# A nanobody against the methionine-rich face of a DUF3764 protein

Methionine is the signature residue of this site, recurring in its helices, a loop and a strand. The target was a DUF3764 domain-containing protein from a Deltaproteobacteria bacterium, possibly a single domain of it, and the binder was a nanobody. All structures and binding outcomes here were predicted computationally, not measured.

Target sequence: MKILASAKITKGWDHWKSVFESDRHKQIRSDAGVDVVGYGYHPETGRAYVVQEVVSMETMQKVMVENQNALDEVGVDMSTMQMIPLEG

Starting nanobody: DVQLVESGGGLVQPGGSLRLSCAASGDIPIIFKMGWYRQAPGKQRELVATITSKGSGNYADSVKGRFTISRDNAKNTVYLQMNSLRPEDTAVYYCNALIFLRGGSAEGYWGQGTLVTVSS

Here is the predicted structure of the unmutated complex.
Amino acid sequence: MKILASAKITKGWDHWKSVFESDRHKQIRSDAGVDVVGYGYHPETGRAYVVQEVVSMETMQKVMVENQNALDEVGVDMSTMQMIPLEG
Amino acid sequence: DVQLVESGGGLVQPGGSLRLSCAASGDIPIIFKMGWYRQAPGKQRELVATITSKGSGNYADSVKGRFTISRDNAKNTVYLQMNSLRPEDTAVYYCNALIFLRGGSAEGYWGQGTLVTVSS
């Protein structure tokens, strides 16, 4: 299923992008069945946005629970995490 | 609807111990993280400890070695064992949980607080 994920970032856009595109984080997503369609940053809100294909919403939530260290490394404020299912 | 209920606060002498409990109840799909915060009179609320789903604890420097956070995932309950209590630990202690909603978003919940007083 396709989702739009977003959260406020805590370590800056350049850092977020660098870590998100790293081989380590690509491997984490590949192992979890996550395919990134696209991503971007909204400076006025400080939020990063990712469109991605995932197995299910529940599976994606569990992946985030299991990979809290990776989320800390990329620098997201999980209290602001939003995930919206998309048709398409 | 999610509710957090703290218990275990009270009056204790310096050097004493207390154990706080916080039970999460209601329609709880997935808990991301739980923790304890405290607020002393005239001060801002501060982090005391957090615990991950895997049981790894993280602590404020002021409580390291004296406080231990733990959880029972089956009961959606977090505990704070407080040893070697000092007068400066006097505060209202608040439970916090970050929970994924069924719609996919995360939301923070707070308990009402439990008062801990450390006094001779």

Numbering runs sequentially along each chain, not by an antibody scheme. Each trial edited the nanobody and was compared with the running best, which changed only where stated.

## The rim and hydrophobic centre

Trial 1 was S53R+S105V. In CDR2, Ser53 grazed target Val65 and Gln68; in CDR3, Ser105 brushed target Met81, Gln82 and Met83. Predicted affinity decreased sharply, and no reliable pose emerged. Either larger side chain may have crowded the rim.

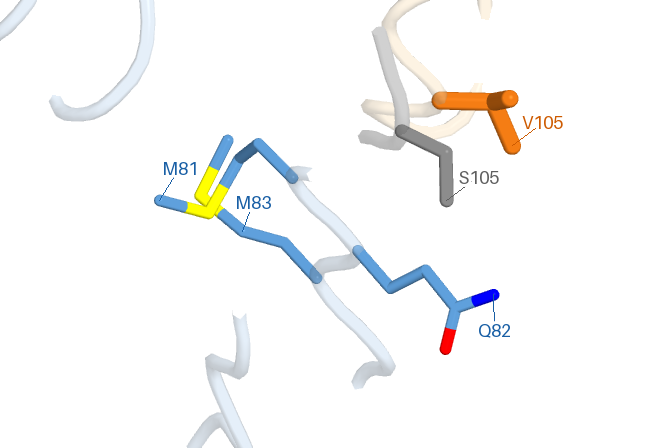
S105V near target Met81, Gln82 and Met83, overlaid on the earlier pose, with the old side chain gray, the new one orange and target residues blue. Here and below, any dashes link polar atoms that lie close in one sampled model; the discussion ignores those that don't recur across predictions.

Trial 2, L98Q+G103L, changed CDR3, where Leu98 rested on target Met78 and Ser79 and Gly103 skimmed target Met57, Met83 and Pro85. Predicted affinity decreased. Gln98 only grazed Ser79, Leu103 added little, and binder Phe32 lost target Met64, Val65 and Leu71. A polar amide was probably a poor partner for methionine.

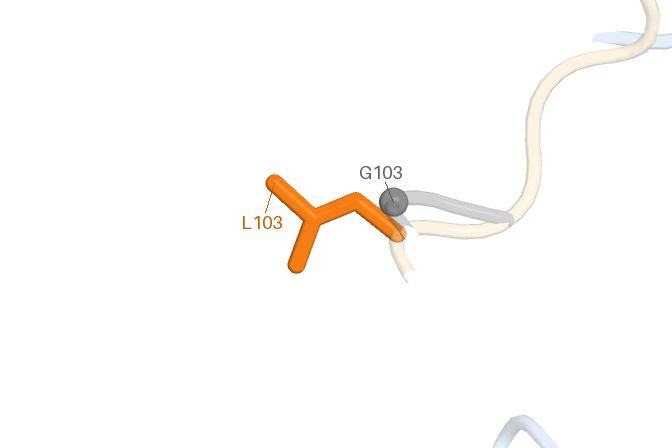
G103L, with no target residue near enough to draw.

Trial 3 combined F32I+S105V. Phe32, in CDR1, lay against target Met64, Val65, Gln68, Leu71 and Met78, with a backbone hydrogen bond to Gln68; Ser105 sat lightly by the target strand. A large decrease in predicted affinity followed. Ile32 kept only Met64 and Gln68, backbone bond included, while Val105 met target Pro85. Isoleucine apparently could not span the ring's patch.

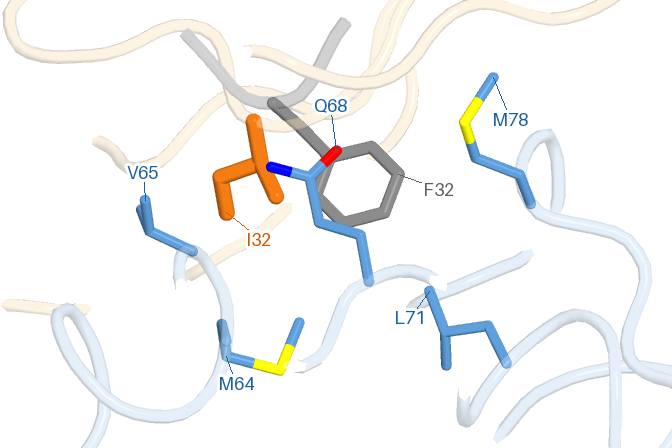
F32I among target Met64, Val65, Gln68, Leu71 and Met78.

In trial 4, K33Y+F100M, the edits replaced a lysine that grazed target Gln68 and a CDR3 ring lying across target Gln61, Met64, Val65, Met78 and Met83. Predicted affinity decreased. The nanobody docked differently: Tyr33 leaned on target Met78 and hydrogen-bonded to the backbone of Met78 and Ser79, while Met100 packed only against target Met57. The ring may have been holding the original orientation.

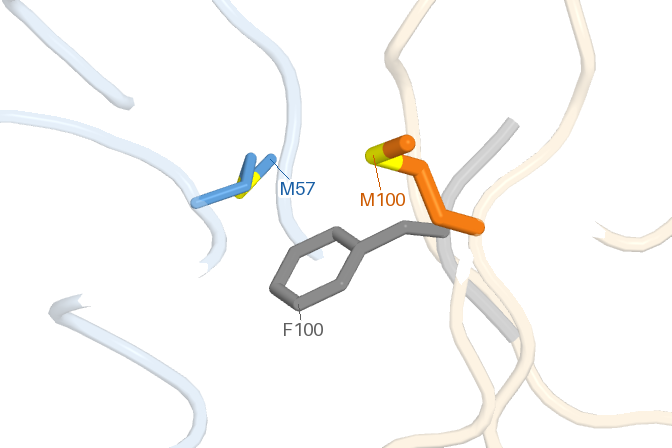
F100M beside target Met57, with the old binder overlaid on the new pose.

Trial 5, F32L+L98F, exchanged the ring on the target's helical patch and the leucine on target Met78 and Ser79. Predicted affinity decreased steeply. In a shifted pose, Phe98 reached target Met64, Met78, Met81 and Met83, and binder Lys33 formed a salt bridge with target Asp72. But Leu32 lost Gln68 and Leu71, and binder Phe100 left Val65 and Met78. The new contacts seemingly could not replace the old ones.

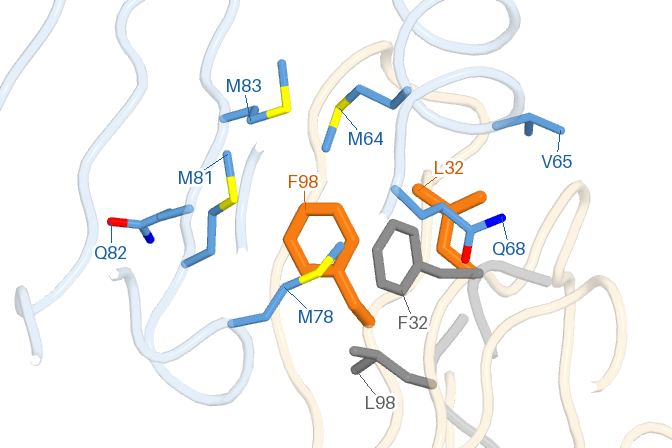
F32L+L98F with target Met64, Val65, Gln68, Met78 and Met81 to Met83.

Trial 6 was F32L+A106S, again altering the ring on the helical patch, plus an alanine whose backbone paired with that of target Met81. The decrease in predicted affinity was large. Ser106 kept the pairing and added hydrogen bonds to the target backbone at Met78, Ser79 and Met81, but Leu32 retained only Val65. Lost nonpolar burial probably outweighed the polar gains.

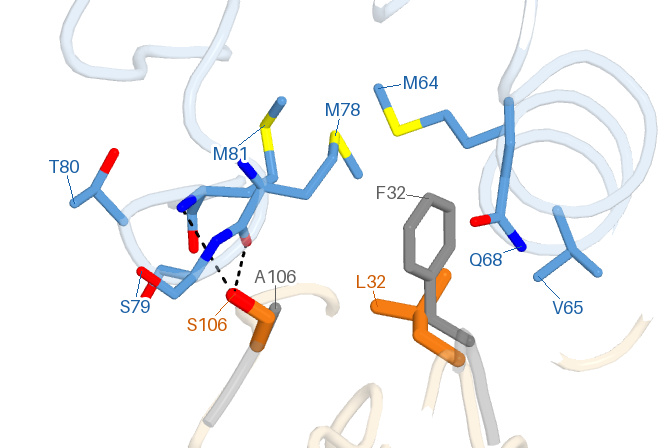
F32L+A106S with target Met64, Val65, Gln68 and Met78 to Met81.

Trial 7 introduced F100R+L101W. Phe100 covered the target's methionine cluster, and Leu101's backbone bonded to target Gln61. Predicted affinity decreased greatly, and the complex could not be placed with confidence. Burying arginine's charge among methionines would be costly, and tryptophan may have added crowding.

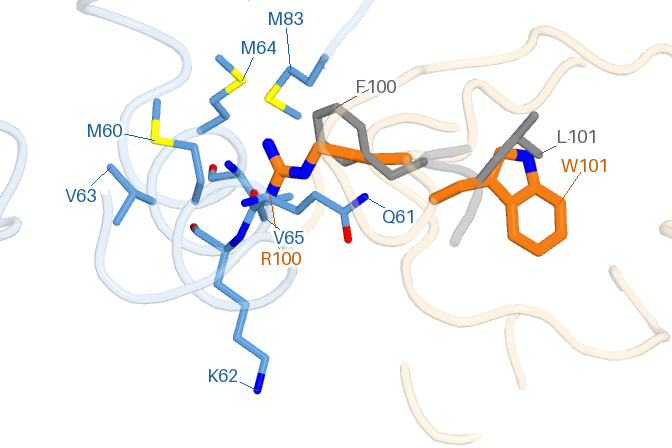
F100R+L101W overlaid on the earlier pose, near target Met60 to Val65 and Met83.

## CDR1 and CDR3 along the helices

Trial 8 paired P29S+F32Y. Pro29 had no stable contact, while Phe32 spanned the patch from target Met64 to Met78. Predicted affinity increased, and this design became the running best. Ser29 hydrogen-bonded to target Gln61, Tyr32 kept all the phenylalanine's contacts, and binder Ile30 gained target Val65. A new polar anchor beside a preserved ring plausibly helped, though neither edit was tested alone.

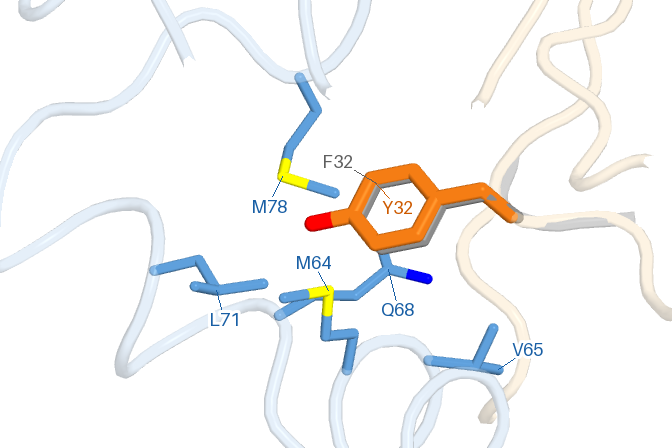
F32Y among target Met64, Val65, Gln68, Leu71 and Met78.

Trial 9 was S53I+F100Q. Ser53 now hydrogen-bonded to target Val65's backbone, and Phe100's contacts included target Met81. Predicted affinity decreased. Ile53 packed on Val65 instead, and Gln100 kept only a hydrogen bond to Gln61. As the pose shifted, binder Tyr32 traded target Gln68 and Leu71 for Gln61 and Met83, perhaps moving into space the other ring had vacated.

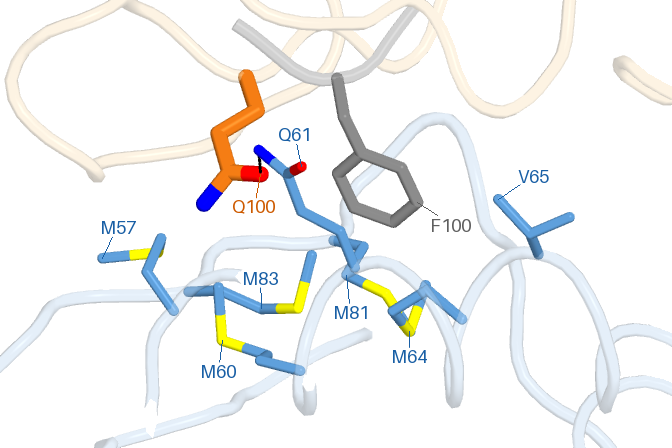
F100Q with target Met57, Met60, Gln61, Met64, Val65, Met81 and Met83.

Trial 10, I30S+Y32P, altered the isoleucine on target Gln61 and Val65 and the tyrosine on the helical patch. Predicted affinity decreased markedly, leaving no dependable docking. Both edits removed nonpolar surface, and proline may also have distorted the backbone that bonded to target Gln68.

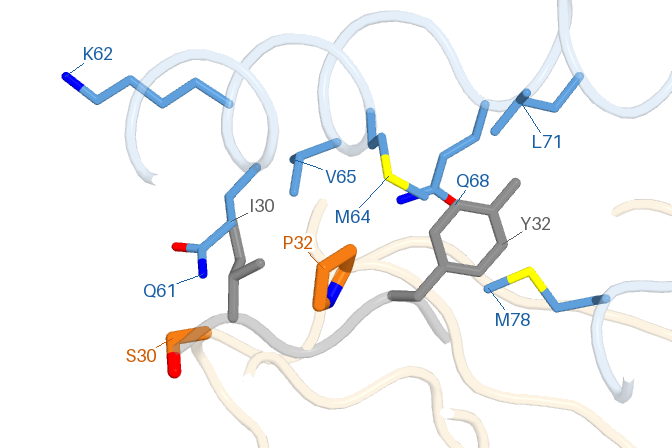
I30S+Y32P with target Gln61, Lys62, Met64, Val65, Gln68, Leu71 and Met78.

For trial 11, I31M+L98Y, the outgoing Ile31 just brushed target Val65, and Leu98 rested on target Met78 and Ser79. Predicted affinity showed a large decrease, with the binding mode unresolved. As with Phe98, a ring here may have displaced its neighbours.

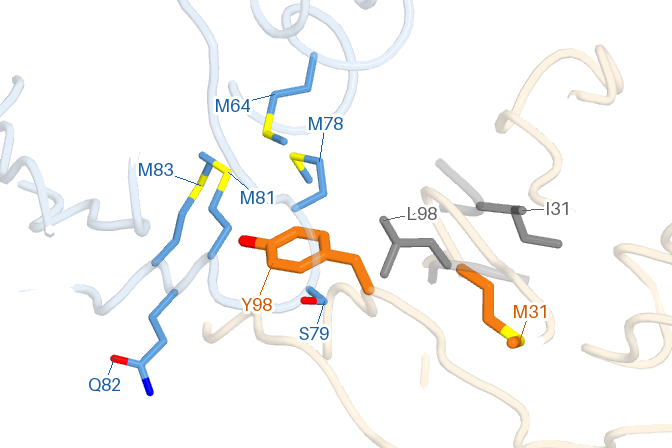
I31M+L98Y with target Met64, Met78, Ser79 and Met81 to Met83.

Trial 12 made F100L+G104I. Phe100 covered the methionine cluster, and Gly104 skimmed target Met57, Gln61 and Met83. Predicted affinity decreased sharply, without a trustworthy pose. Leucine offers less flat surface than a ring, and isoleucine may have hindered a turn that glycine allowed.

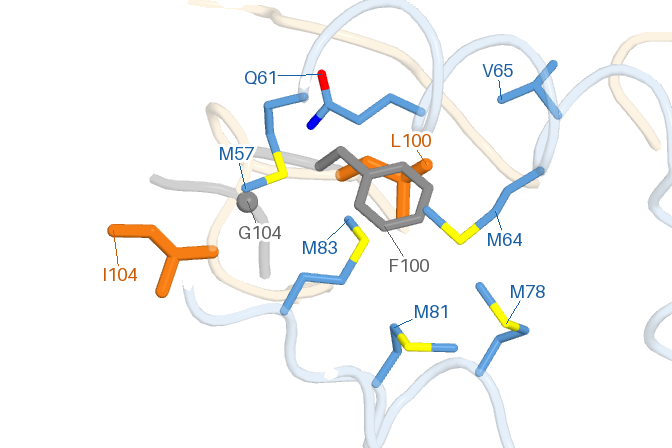
F100L+G104I with target Met57, Gln61, Met64, Val65, Met78, Met81 and Met83.

Trial 13, F100W+S105Q, enlarged both the ring on the cluster and Ser105, now hydrogen-bonded to target Met83's backbone. There was a steep decrease in predicted affinity, and placement was uncertain. Aromaticity may not suffice at position 100, although glutamine could equally have been responsible.

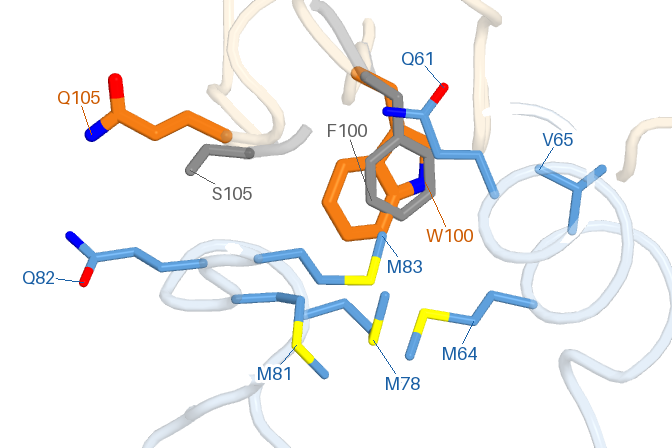
F100W+S105Q with target Gln61, Met64, Val65, Met78 and Met81 to Met83.

Trial 14, Y32K+F100M, replaced both rings, which shared target Met64, Val65 and Met78. Predicted affinity decreased heavily, and no convincing complex formed. Flexible chains, one charged, were probably poor covers for this greasy surface.

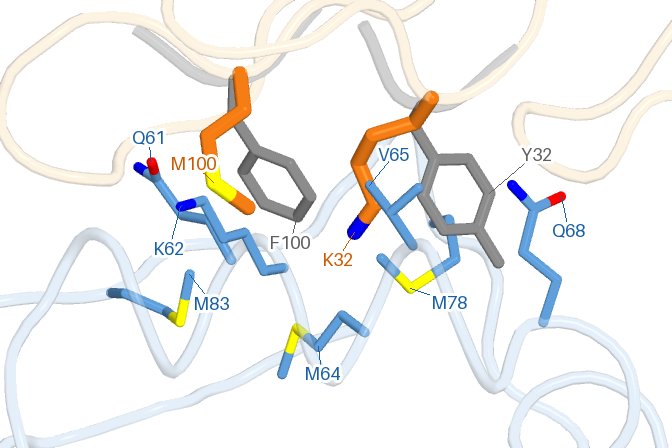
Y32K+F100M overlaid on the earlier pose, near target Gln61, Lys62, Met64, Val65, Gln68, Met78 and Met83.

## The CDR3 flank and the target strand

Trial 15 was E107K+G108E, at CDR3 positions with no lasting target contact. Predicted affinity increased, and both edits were carried into the running best. Neither new residue engaged the target, so contacts did not explain the gain; an effect on loop shape or charge was possible.

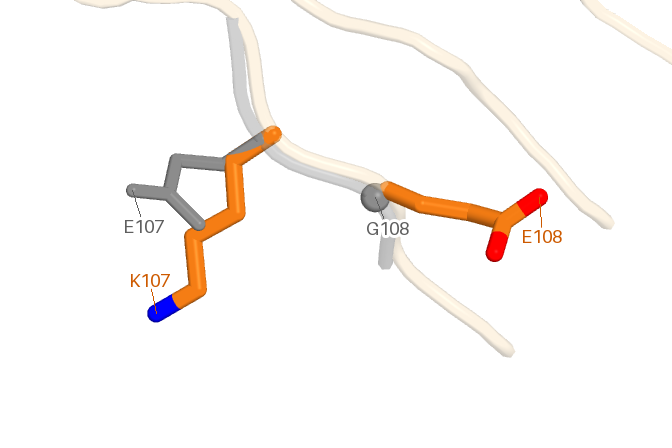
E107K+G108E, with no target residue near enough to draw.

Trial 16 combined G57L+S105N. Binder Gly57 made no stable contact, and Ser105 bonded to target Met83's backbone. Predicted affinity was essentially unchanged, and the edits were not kept. Leu57 stayed clear, while Asn105 preserved the bond and packed on target Gln82. Binder Phe100 picked up target Met81, but Gly104 lost a backbone bond to target Gln61, so the changes may have cancelled.

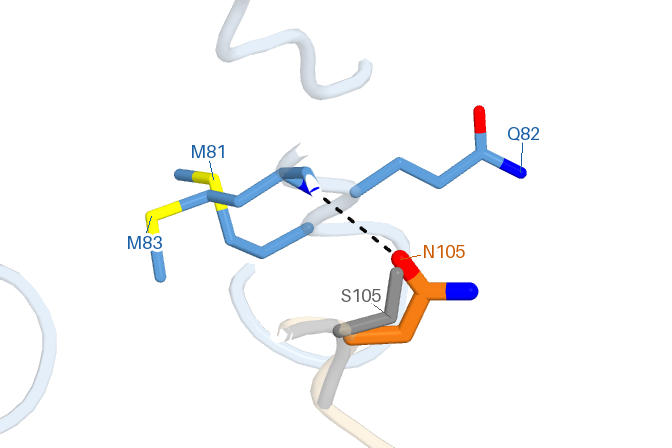
S105N beside target Met81, Gln82 and Met83.

Trial 17, S29L+A106S, changed the serine bonded to target Gln61 and the alanine paired with target Met81. Predicted affinity decreased by a wide margin. Leu29 only grazed Gln61, and binder Gly104 also lost its bond there. Ser106 again added bonds to the target backbone, at Met78 and Met81. Weaker anchoring at Gln61 was a plausible cause, though A106S accompanied a large decrease both times it appeared.

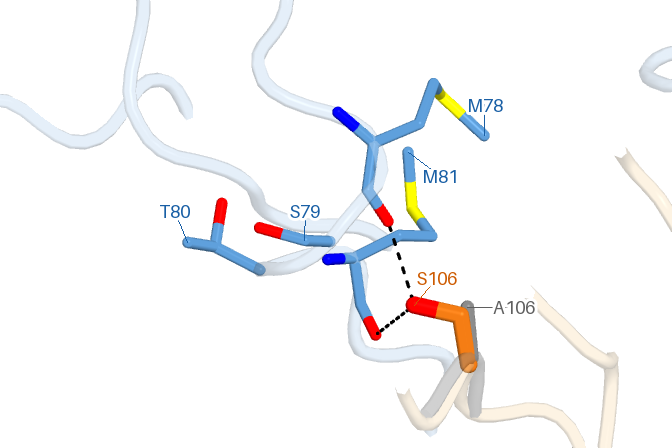
A106S beside target Met78, Ser79, Thr80 and Met81.

## The whole interface

The overall best came from trial 15 and carried P29S+F32Y+E107K+G108E. Its predicted affinity was greatly increased over the start, and its interface was modelled with confidence.

Final nanobody: DVQLVESGGGLVQPGGSLRLSCAASGDISIIYKMGWYRQAPGKQRELVATITSKGSGNYADSVKGRFTISRDNAKNTVYLQMNSLRPEDTAVYYCNALIFLRGGSAKEYWGQGTLVTVSS

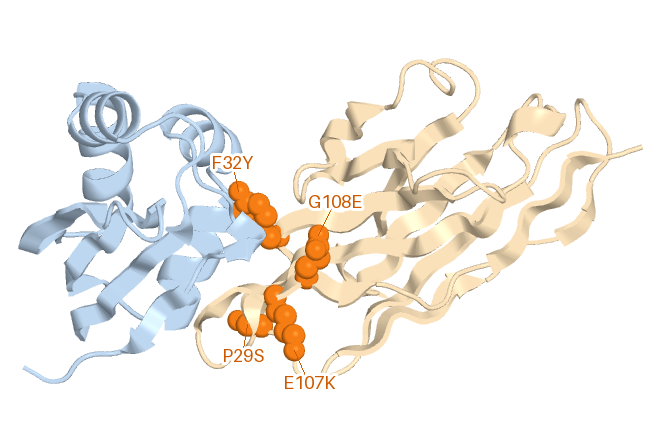
The final complex, with the target pale blue, the binder pale orange and side chains differing from the start as orange spheres.

The predictions favored two aromatic rings over target Met64, Val65 and Met78: tyrosine or phenylalanine at binder position 32, extending to Gln68 and Leu71, and phenylalanine at 100, extending to Gln61 and Met83. Binder Ile30 and Leu98 supplied medium-sized nonpolar flanks.

Around this core, the models favored hydrogen bonds to target Gln61 from binder Ser29 and the backbones of Leu101 and Gly104. The target backbone offered further anchors: Glu66 for binder Lys54, Met81 for Ala106, and Met83 for serine or asparagine at 105. Lys107 and Glu108 were favored as a pair, for reasons unknown.

Edits always came in pairs, so individual blame remained an inference. Still, the predictions argued against non-aromatic residues at 32, any tested replacement at 98 or 100, larger residues at 53, valine or glutamine at 105, and serine at 106. Extra hydrogen bonds did not rescue designs that gave up ring packing on the methionines.